The target was a cytidine deaminase from Actinomycetes, an enzyme that converts cytidine to uridine, and the binder was a nanobody. The site combined the target's N-terminal loop and helix with neighbouring strands and loops, a mix of hydrophobic and charged surface. All structures and binding outcomes here were computational predictions, not measurements.

Target sequence: MPDVDWNMLRGNATQAAAGAYVPYSRFAVGAAALVDDGRVVTGCNVENVSYGLTLCAECAVVCALHSTGGGRLLALACVDGHGSVLMPCGRCRQVLLEHGGSELLIDHPVRPRRLGDLLPDAFGLDDLPRERR

Starting nanobody: QVQLVESGGGLVQAGGSLRLSCAASGFYLSKDNMAWYRQAPGKEREWVAAITSEEDKLRYADSVKGRFTISRDNAKNTVYLQMNSLKPEDTAVYYCNVVVRYTKEKFGLYWGQGTQVTVSA

Predicted complex (target, then binder):
């Protein structure tokens, strides 16, 4: 099994949570992910008064992945402002699927989980008509 | 059976240079991505630099851009980190890391045991 340094990812995620913009909920979230080229990329949540427009920490991680060179995510940890492990919400699980696939390892209080086990039968590229190529 | 061994650490004055080496065995560097990380006292590891297996794409953390250079020698199965213009803030144990791709969906992660770098004022 991969030797992911989960303490490192949680620590980096906790540092990222300090930058969160959360004037409404006061609930800061940070995320950190290992990239297939060995980078670590981070992000924090950014709330909007219209909650449907809130940007989650995991989305910020995906943005950081591509703005710093692209690649695929191998492992991701998400934490609150105190460093306690959080599971991604359903929307963020779908976002992460495109950038890490079903084998992306997601931090968990008990043991790491495969993203595919957290999002069974997910909509993906294979569900698009072939004429789109 | 995959092993990574770092060397080249030591004590150096600020402004100085060191070259770290990471010798690999049990796999071929030419097929796998490599990175350097560091861990300062009381902190978690942080990523420093990365080099990809193909086309040798280079990535650097903002804190080291322009001062550090990652490279590799596939014939020696070794990755290097040339560290110039060193600062006391660069003091840390430096680790190399490899991501070994077994299949499209399976990978391995391996770490070396680290080499100490100390930068004095």
């Amino acid at each position: 099994m991969p030797d992911v340094d989960w303490n490192m990812l949680r620590g980096n995620a906790t540092q990222a949570a300090a930058g969160a913009y959360v004037p409404y909920s006061r609930f800061a979230v940070g995320a950190a992910a290992l990239v297939d080229d060995g980078r670590v990329v981070t992000g924090c949540n950014v709330e909007n008064v219209s909650y449907g427009l809130t940007l989650c920490a995991e989305c910020a991680v995906v943005c950081a992945l591509h703005s710093t060179g692209g690649g695929r995510l191998l492992a991701l940890a998400c934490v609150d402002g105190h460093g306690s492990v959080l599971m991604p919400c359903g929307r963020c699980r779908q976002v992460l699927l495109e950038h890490g696939g079903s084998e992306l390892l997601i931090d968990h209080p008990v043991r790491p989980r495969r993203l595919g086990d957290l999002l069974p039968d997910a909509f993906g590229l294979d569900d698009l008509p072939r004429e789109r190529r | 059976q995959v092993q990574l061994v770092e060397s080249g650490g030591g004590l150096v004055q600020a402004g100085g240079s060191l070259r770290l080496s990471c010798a690999a065995s049990g796999f071929y560097l030419s097929k796998d991505n490599m990175a350097w990380y560091r861990q300062a006292p009381g902190k978690e590891r942080e990523w420093v630099a990365a080099i990809t297996s193909e086309e040798d794409k280079l990535r650097y953390a903002d804190s080291v851009k322009g001062r550090f250079t990652i490279s590799r020698d596939n014939a020696k199965n070794t990755v290097y980190l040339q560290m110039n213009s060193l600062k006391p803030e660069d003091t840390a144990v430096y680790y190399c890391n490899v991501v070994v791709r077994y299949t499209k969906e399976k990978f391995g992660l391996y770490w070396g045991q680290g080499t100490q770098v100390t930068v004095s004022a």

Residues are numbered sequentially along each chain, not by an antibody scheme. In the starting model, the nanobody's framework lay against target Met8 and Val40, CDR1 and CDR2 met target Asp37, and CDR3 reached target Leu74 and the N-terminus. Each mutant was made from the incumbent, the best design so far, and compared with it. All mutations were in the nanobody.

The first mutant, Leu109Trp, changed a CDR3 leucine that packed against target Asp3, Val4 and Leu34. It showed greatly reduced predicted binding and could not be placed reliably on the target. The indole may have been too bulky for this spot.

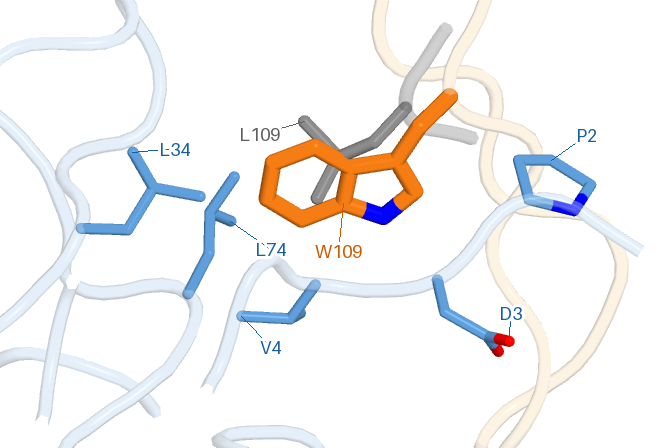
Leu109Trp beside target Pro2, Asp3, Val4, Leu34 and Leu74, with the old side chain gray, the new one orange and target residues blue. Throughout, dashed lines are the polar contacts of just the one model drawn; the text goes by what most predictions agree on, which may be fewer bonds.

Leu109Pro put proline at the same position, against target Val4 and Leu34. The computed verdict was severe impairment, again without a dependable pose. Proline has less reach and restricts the backbone, and either could have mattered.

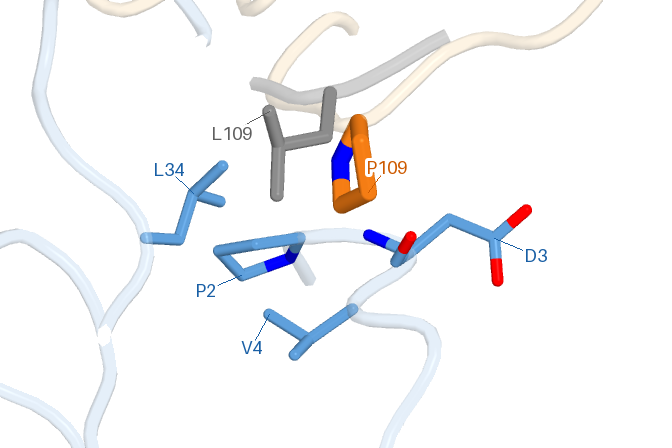
Leu109Pro overlaid on the incumbent's pose, near target Pro2, Asp3, Val4 and Leu34.

Leu109Gly removed that leucine's side chain altogether. Predicted affinity decreased sharply, and the binding mode was uncertain. Lost hydrophobic packing or a looser backbone may have been responsible.

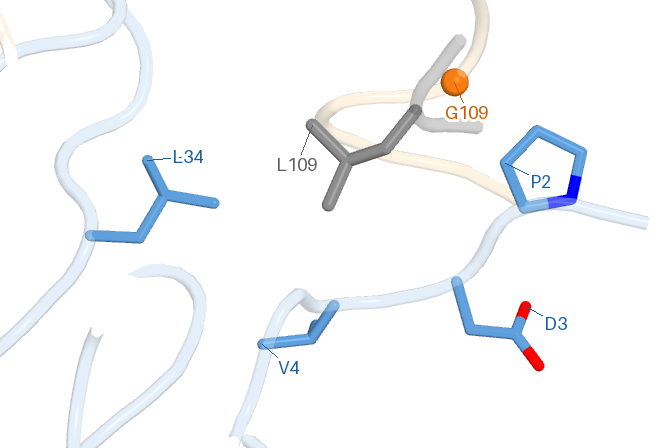
Leu109Gly near target Pro2, Asp3, Val4 and Leu34.

Arg59Asp reversed a charge in CDR2. The arginine formed a salt bridge with target Asp37, hydrogen-bonded to the target's Gly69 backbone and packed on target Arg39 despite their like charges. The change seemed to hurt badly in the prediction, which gave no trustworthy pose. Aspartate probably traded attraction to Asp37 for repulsion, and it cannot donate the hydrogen bond.

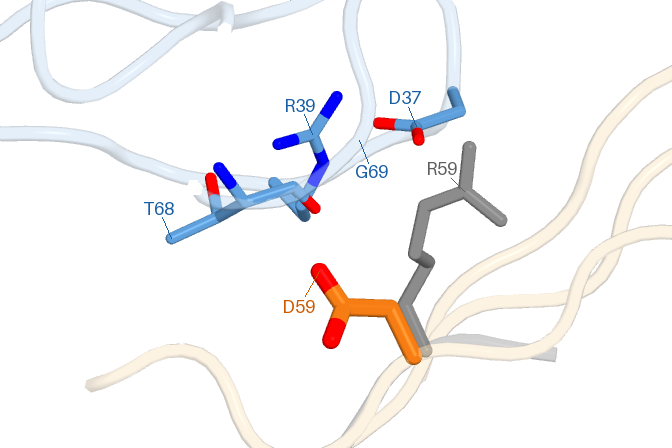
Arg59Asp overlaid on the incumbent's pose, near target Asp37, Arg39, Thr68 and Gly69.

Glu105Asp + Phe107Tyr altered CDR3, where the glutamate lay against target Glu103 and the phenylalanine against target Pro2 and Leu74. This mutant showed improved predicted binding and became the incumbent. Tyr107 kept the ring's packing and added a hydrogen bond to the Leu74 backbone, while Asp105 only grazed Glu103. Nanobody Trp111 lost its hydrogen bond to the target's Asp3 backbone. The new bond or reduced acid-to-acid contact could explain the gain, but neither mutation was tested alone.

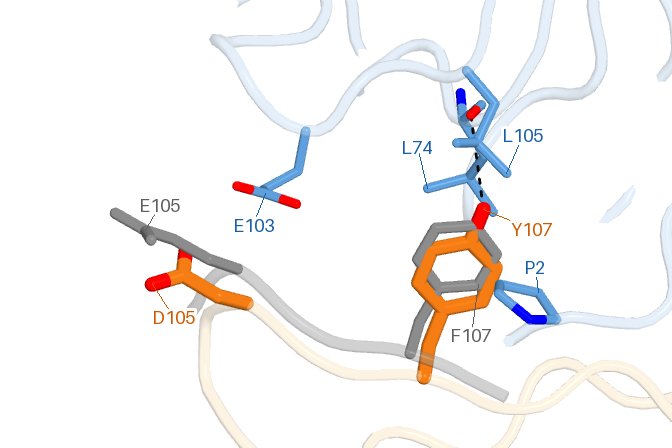
Glu105Asp + Phe107Tyr with target Pro2, Leu74, Glu103 and Leu105.

Ala50Gly + Asp105Glu trimmed a CDR2 alanine that brushed target Asp37 and Arg39, and restored the longer acid near target Glu103. The computed verdict was heavy impairment, with no reliable placement. Such light contacts did not explain so large a loss, though glycine may have loosened CDR2.

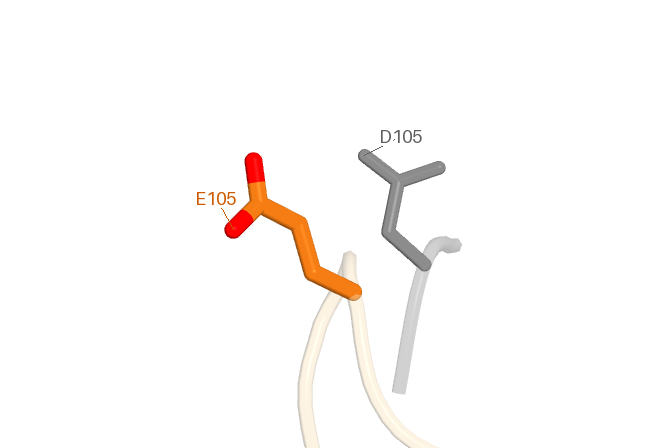
Asp105Glu overlaid on the incumbent's pose, with no target residue close enough to draw.

Val99Ile lengthened a CDR3 side chain that packed on target Leu74. Predicted affinity increased, and this mutant became the incumbent. Ile99 kept Leu74 and also reached target Asp36, although nanobody Leu109 lost a contact with target Pro2. The extra carbon probably filled spare room while preserving valine's β-branched shape.

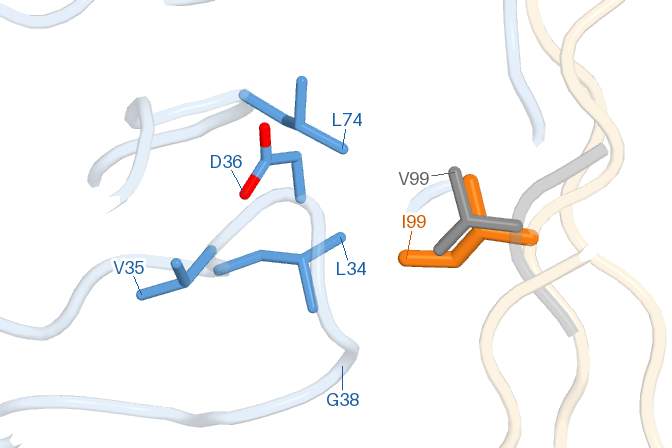
Val99Ile among target Leu34, Val35, Asp36, Gly38 and Leu74.

Ile99Trp + Tyr107Val enlarged the residue against target Asp36 and Leu74 and shrank the one against target Pro2 and Leu74. The pair seemed to hurt predicted binding greatly, leaving the pose unresolved. Crowding at 99, loss of the ring at 107, or both may have been the cause.

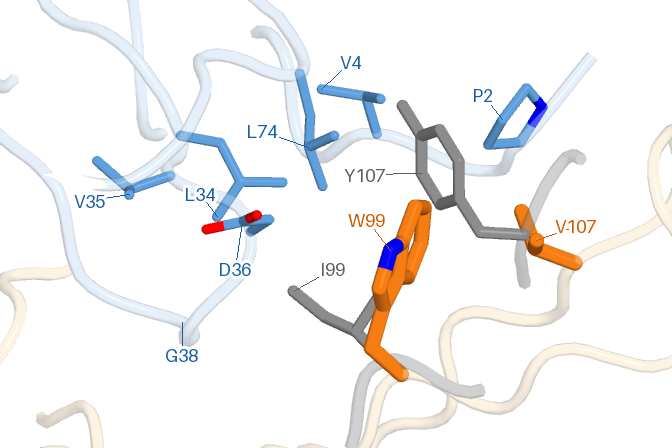
Ile99Trp + Tyr107Val overlaid on the incumbent's pose, near target Pro2, Val4, Leu34, Asp36 and Leu74.

Ile99Leu + Leu109Ile swapped isomers at the positions touching target Asp36 and Leu74, and target Asp3, Val4 and Leu34, respectively. The mutant showed much weaker predicted binding and no convincing pose. Size and hydrophobicity were unchanged, so branching probably mattered at one or both positions.

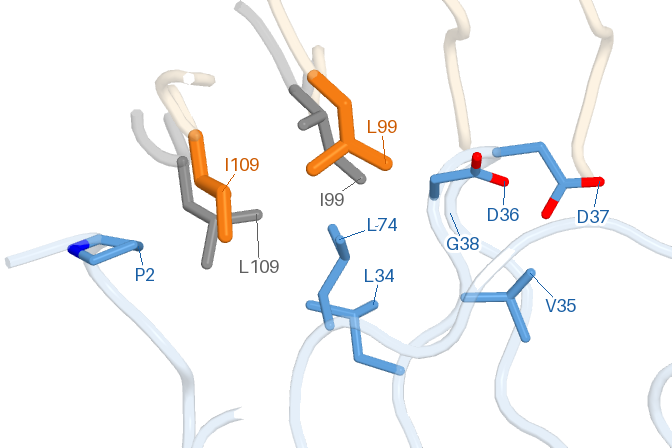
Ile99Leu + Leu109Ile near target Pro2, Leu34, Asp36 and Leu74.

Lys31Glu + Leu109Gln changed a CDR1 lysine with no stable target contact, along with the leucine on target Asp3, Val4 and Leu34. The computed verdict was marked impairment. Glu31 stayed out of contact, while Gln109 packed on Leu34 and made hydrogen bonds with the target backbone at Asp3 and Asp5. However, the Val4 packing disappeared, as did nanobody Arg45's salt bridge to Asp5 and its packing on target Met8. The new bonds apparently did not compensate, though an added acid near an acidic site might also have contributed.

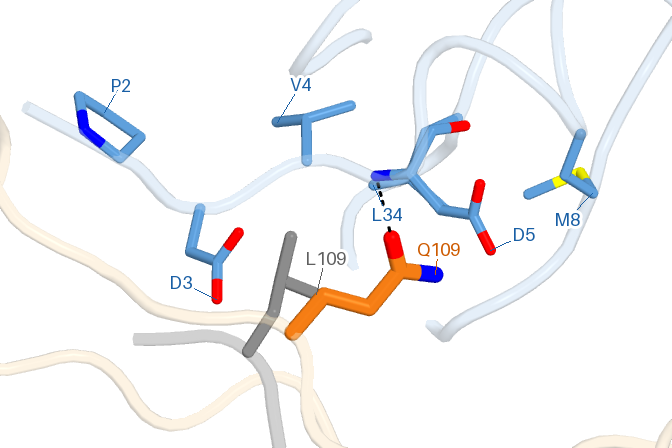
Leu109Gln with target Pro2, Asp3, Val4, Asp5, Met8 and Leu34.

Ala50Tyr + Arg59Asp replaced the alanine that skimmed target Asp37 and the arginine that paired with it. Predicted affinity decreased steeply, and no pose was credible. Arg59Asp had done the same alone, so this said little about tyrosine.

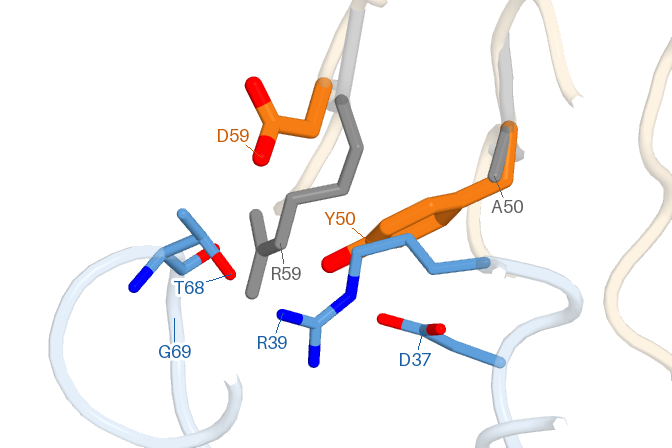
Ala50Tyr + Arg59Asp overlaid on the incumbent's pose, near target Asp37, Arg39, Thr68 and Gly69.

Asn33Leu + Thr52Gly changed a CDR1 asparagine that hydrogen-bonded to the target's Asp36 backbone and packed on Asp37, plus a CDR2 threonine that just reached Asp37. The change seemed to hurt considerably in the model. Leu33 kept the packing but lost the hydrogen bond, and Gly52 made no lasting contact. Leaving this acidic loop with fewer polar partners was a plausible cause.

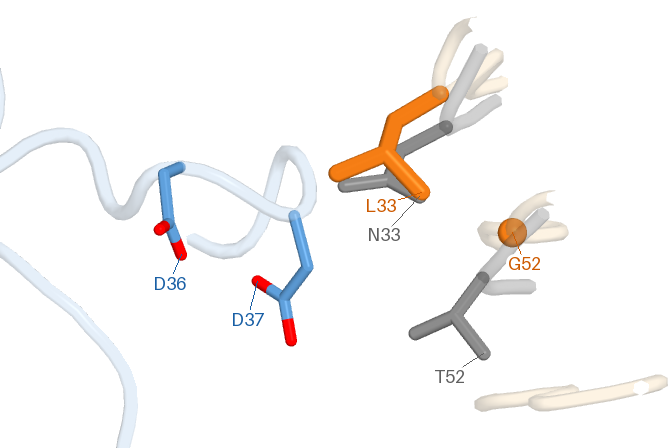
Asn33Leu + Thr52Gly beside target Asp36 and Asp37.

Leu109Val shortened the side chain against target Asp3, Val4 and Leu34. The mutant showed reduced predicted binding, though less drastically than the earlier changes here. Val109 packed only on Asp3, and nanobody Ile99 picked up Leu34. Valine was probably too short to span the hydrophobic patch.

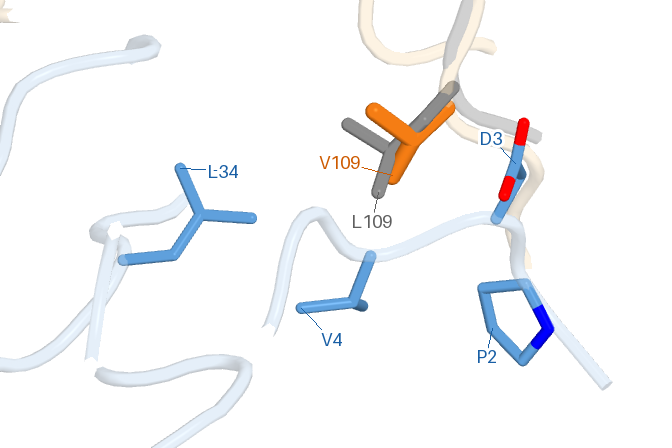
Leu109Val near target Pro2, Asp3, Val4 and Leu34.

Arg101Phe + Gly108Glu changed a CDR3 arginine that lightly touched target Asp36 and Leu74, and a glycine without steady contacts. The computed verdict was improvement, and the mutant became the incumbent. Phe101 packed on both target residues, whereas Glu108 only brushed target Pro2 and Asp3. Nanobody Lys104 gained a backbone hydrogen bond to target Arg72, Ile99 shifted from Asp36 to target Leu34, and Leu109 loosened its hold on the target's N-terminus. Better aromatic cover of Leu74 was a likely reason, but the mutations were not separated.

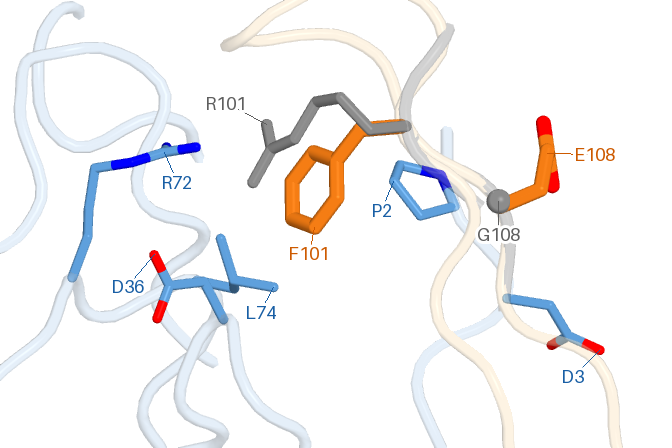
Arg101Phe + Gly108Glu with target Pro2, Asp3, Asp36, Arg72 and Leu74.

Thr52Val + Leu109Met replaced the threonine grazing target Asp37 and the leucine now only skimming target Pro2, Asp3, Val4 and Leu34. Predicted affinity decreased greatly. Val52 packed on Asp37 and Met109 on Asp3, Val4 and Leu34, but framework Tyr37 lost target Val40 and framework Glu44 lost target Met8. Closer local packing may have come at the expense of the framework's fit.

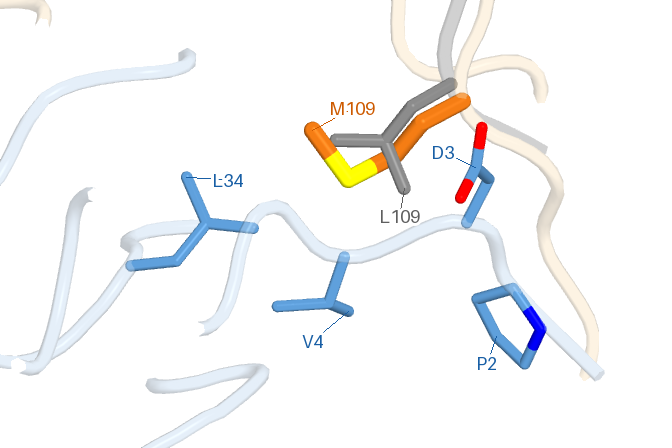
Leu109Met against target Pro2, Asp3, Val4 and Leu34.

Ala50Leu + Lys104Gln changed the alanine at the edge of target Asp37 and Arg39, and the lysine whose backbone bonded to target Arg72. The pair seemed to hurt predicted binding severely. Gln104 kept that bond, and Leu50 packed on Asp37 and Arg39. However, nanobody Asn33 lost its hydrogen bond to target Asp36, and nanobody Arg59 lost both its salt bridge and its bond to target Gly69. The leucine may have wedged this polar network apart.

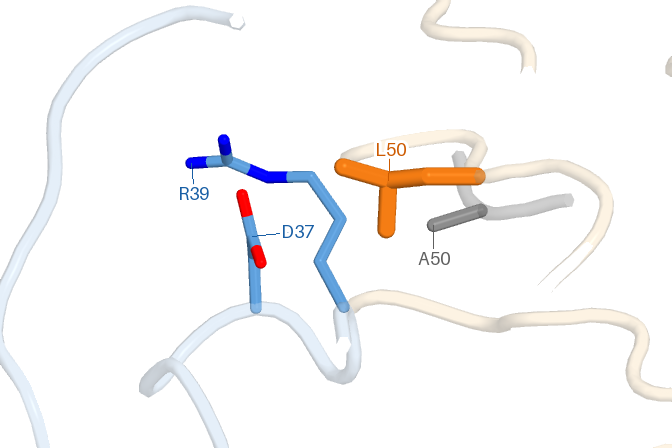
Ala50Leu against target Asp37 and Arg39.

Arg59Lys + Leu109Phe replaced the arginine that paired with target Asp37 and bonded to the target's Thr68 and Gly69 backbone, plus the leucine resting lightly by the target's N-terminus. The mutant showed far weaker predicted binding. Lys59 kept the salt bridge but bonded to target Gly70 instead, and Phe109 packed on target Pro2, Asp3, Val4 and Leu34. Meanwhile, nanobody Arg45 lost its salt bridge to target Asp5, and Tyr107 its bond to target Leu74. The ring may have displaced its neighbours, though lysine could have shared the blame.

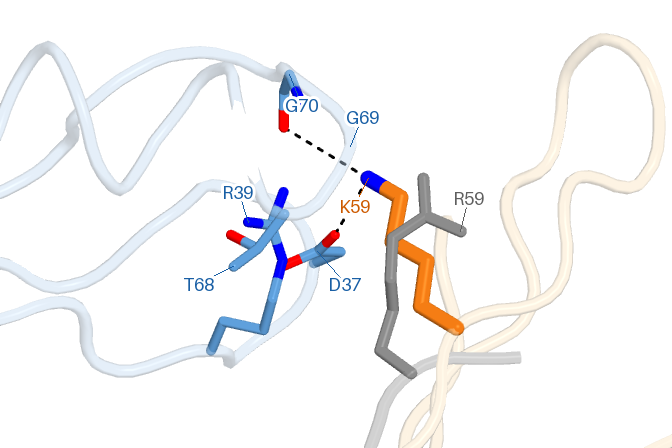
Arg59Lys near target Asp37, Arg39, Thr68, Gly69 and Gly70.

The best design overall carried Val99Ile + Arg101Phe + Glu105Asp + Phe107Tyr + Gly108Glu, all in CDR3. It was predicted to bind far better than the start, with a confidently modelled interface in which Asp105 also formed a salt bridge with target Arg72.

Final nanobody: QVQLVESGGGLVQAGGSLRLSCAASGFYLSKDNMAWYRQAPGKEREWVAAITSEEDKLRYADSVKGRFTISRDNAKNTVYLQMNSLKPEDTAVYYCNVIVFYTKDKYELYWGQGTQVTVSA

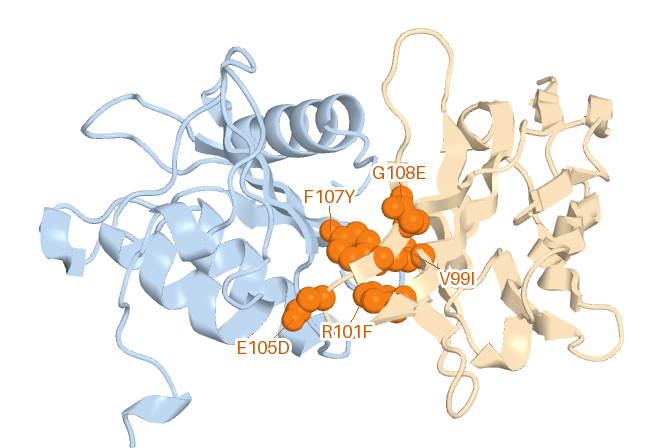
The final complex, with the target pale blue, the nanobody pale orange and side chains that differ from the start as orange spheres.

The predictions favored a snug hydrophobic CDR3 cluster around target Leu74: β-branched Ile99, aromatic Phe101, and Tyr107 with its hydrogen bond to the target backbone. The short acid Asp105 suited target Arg72, although only Val99Ile was shown to help alone. Around target Asp37, they favored polar partners, Asn33 and Arg59, with small Ala50 and Thr52 retained beside them. Framework Tyr37, Arg45 and Trp47, never mutated, covered target Met8 and Val40, with Arg45 pairing with target Asp5.

The predictions argued against an acid at nanobody position 59, bulk at 50 and any replacement tried for Leu109, even though that leucine ended with only light contacts. Extra packing or hydrogen bonds at one position were not favored when established contacts elsewhere gave way.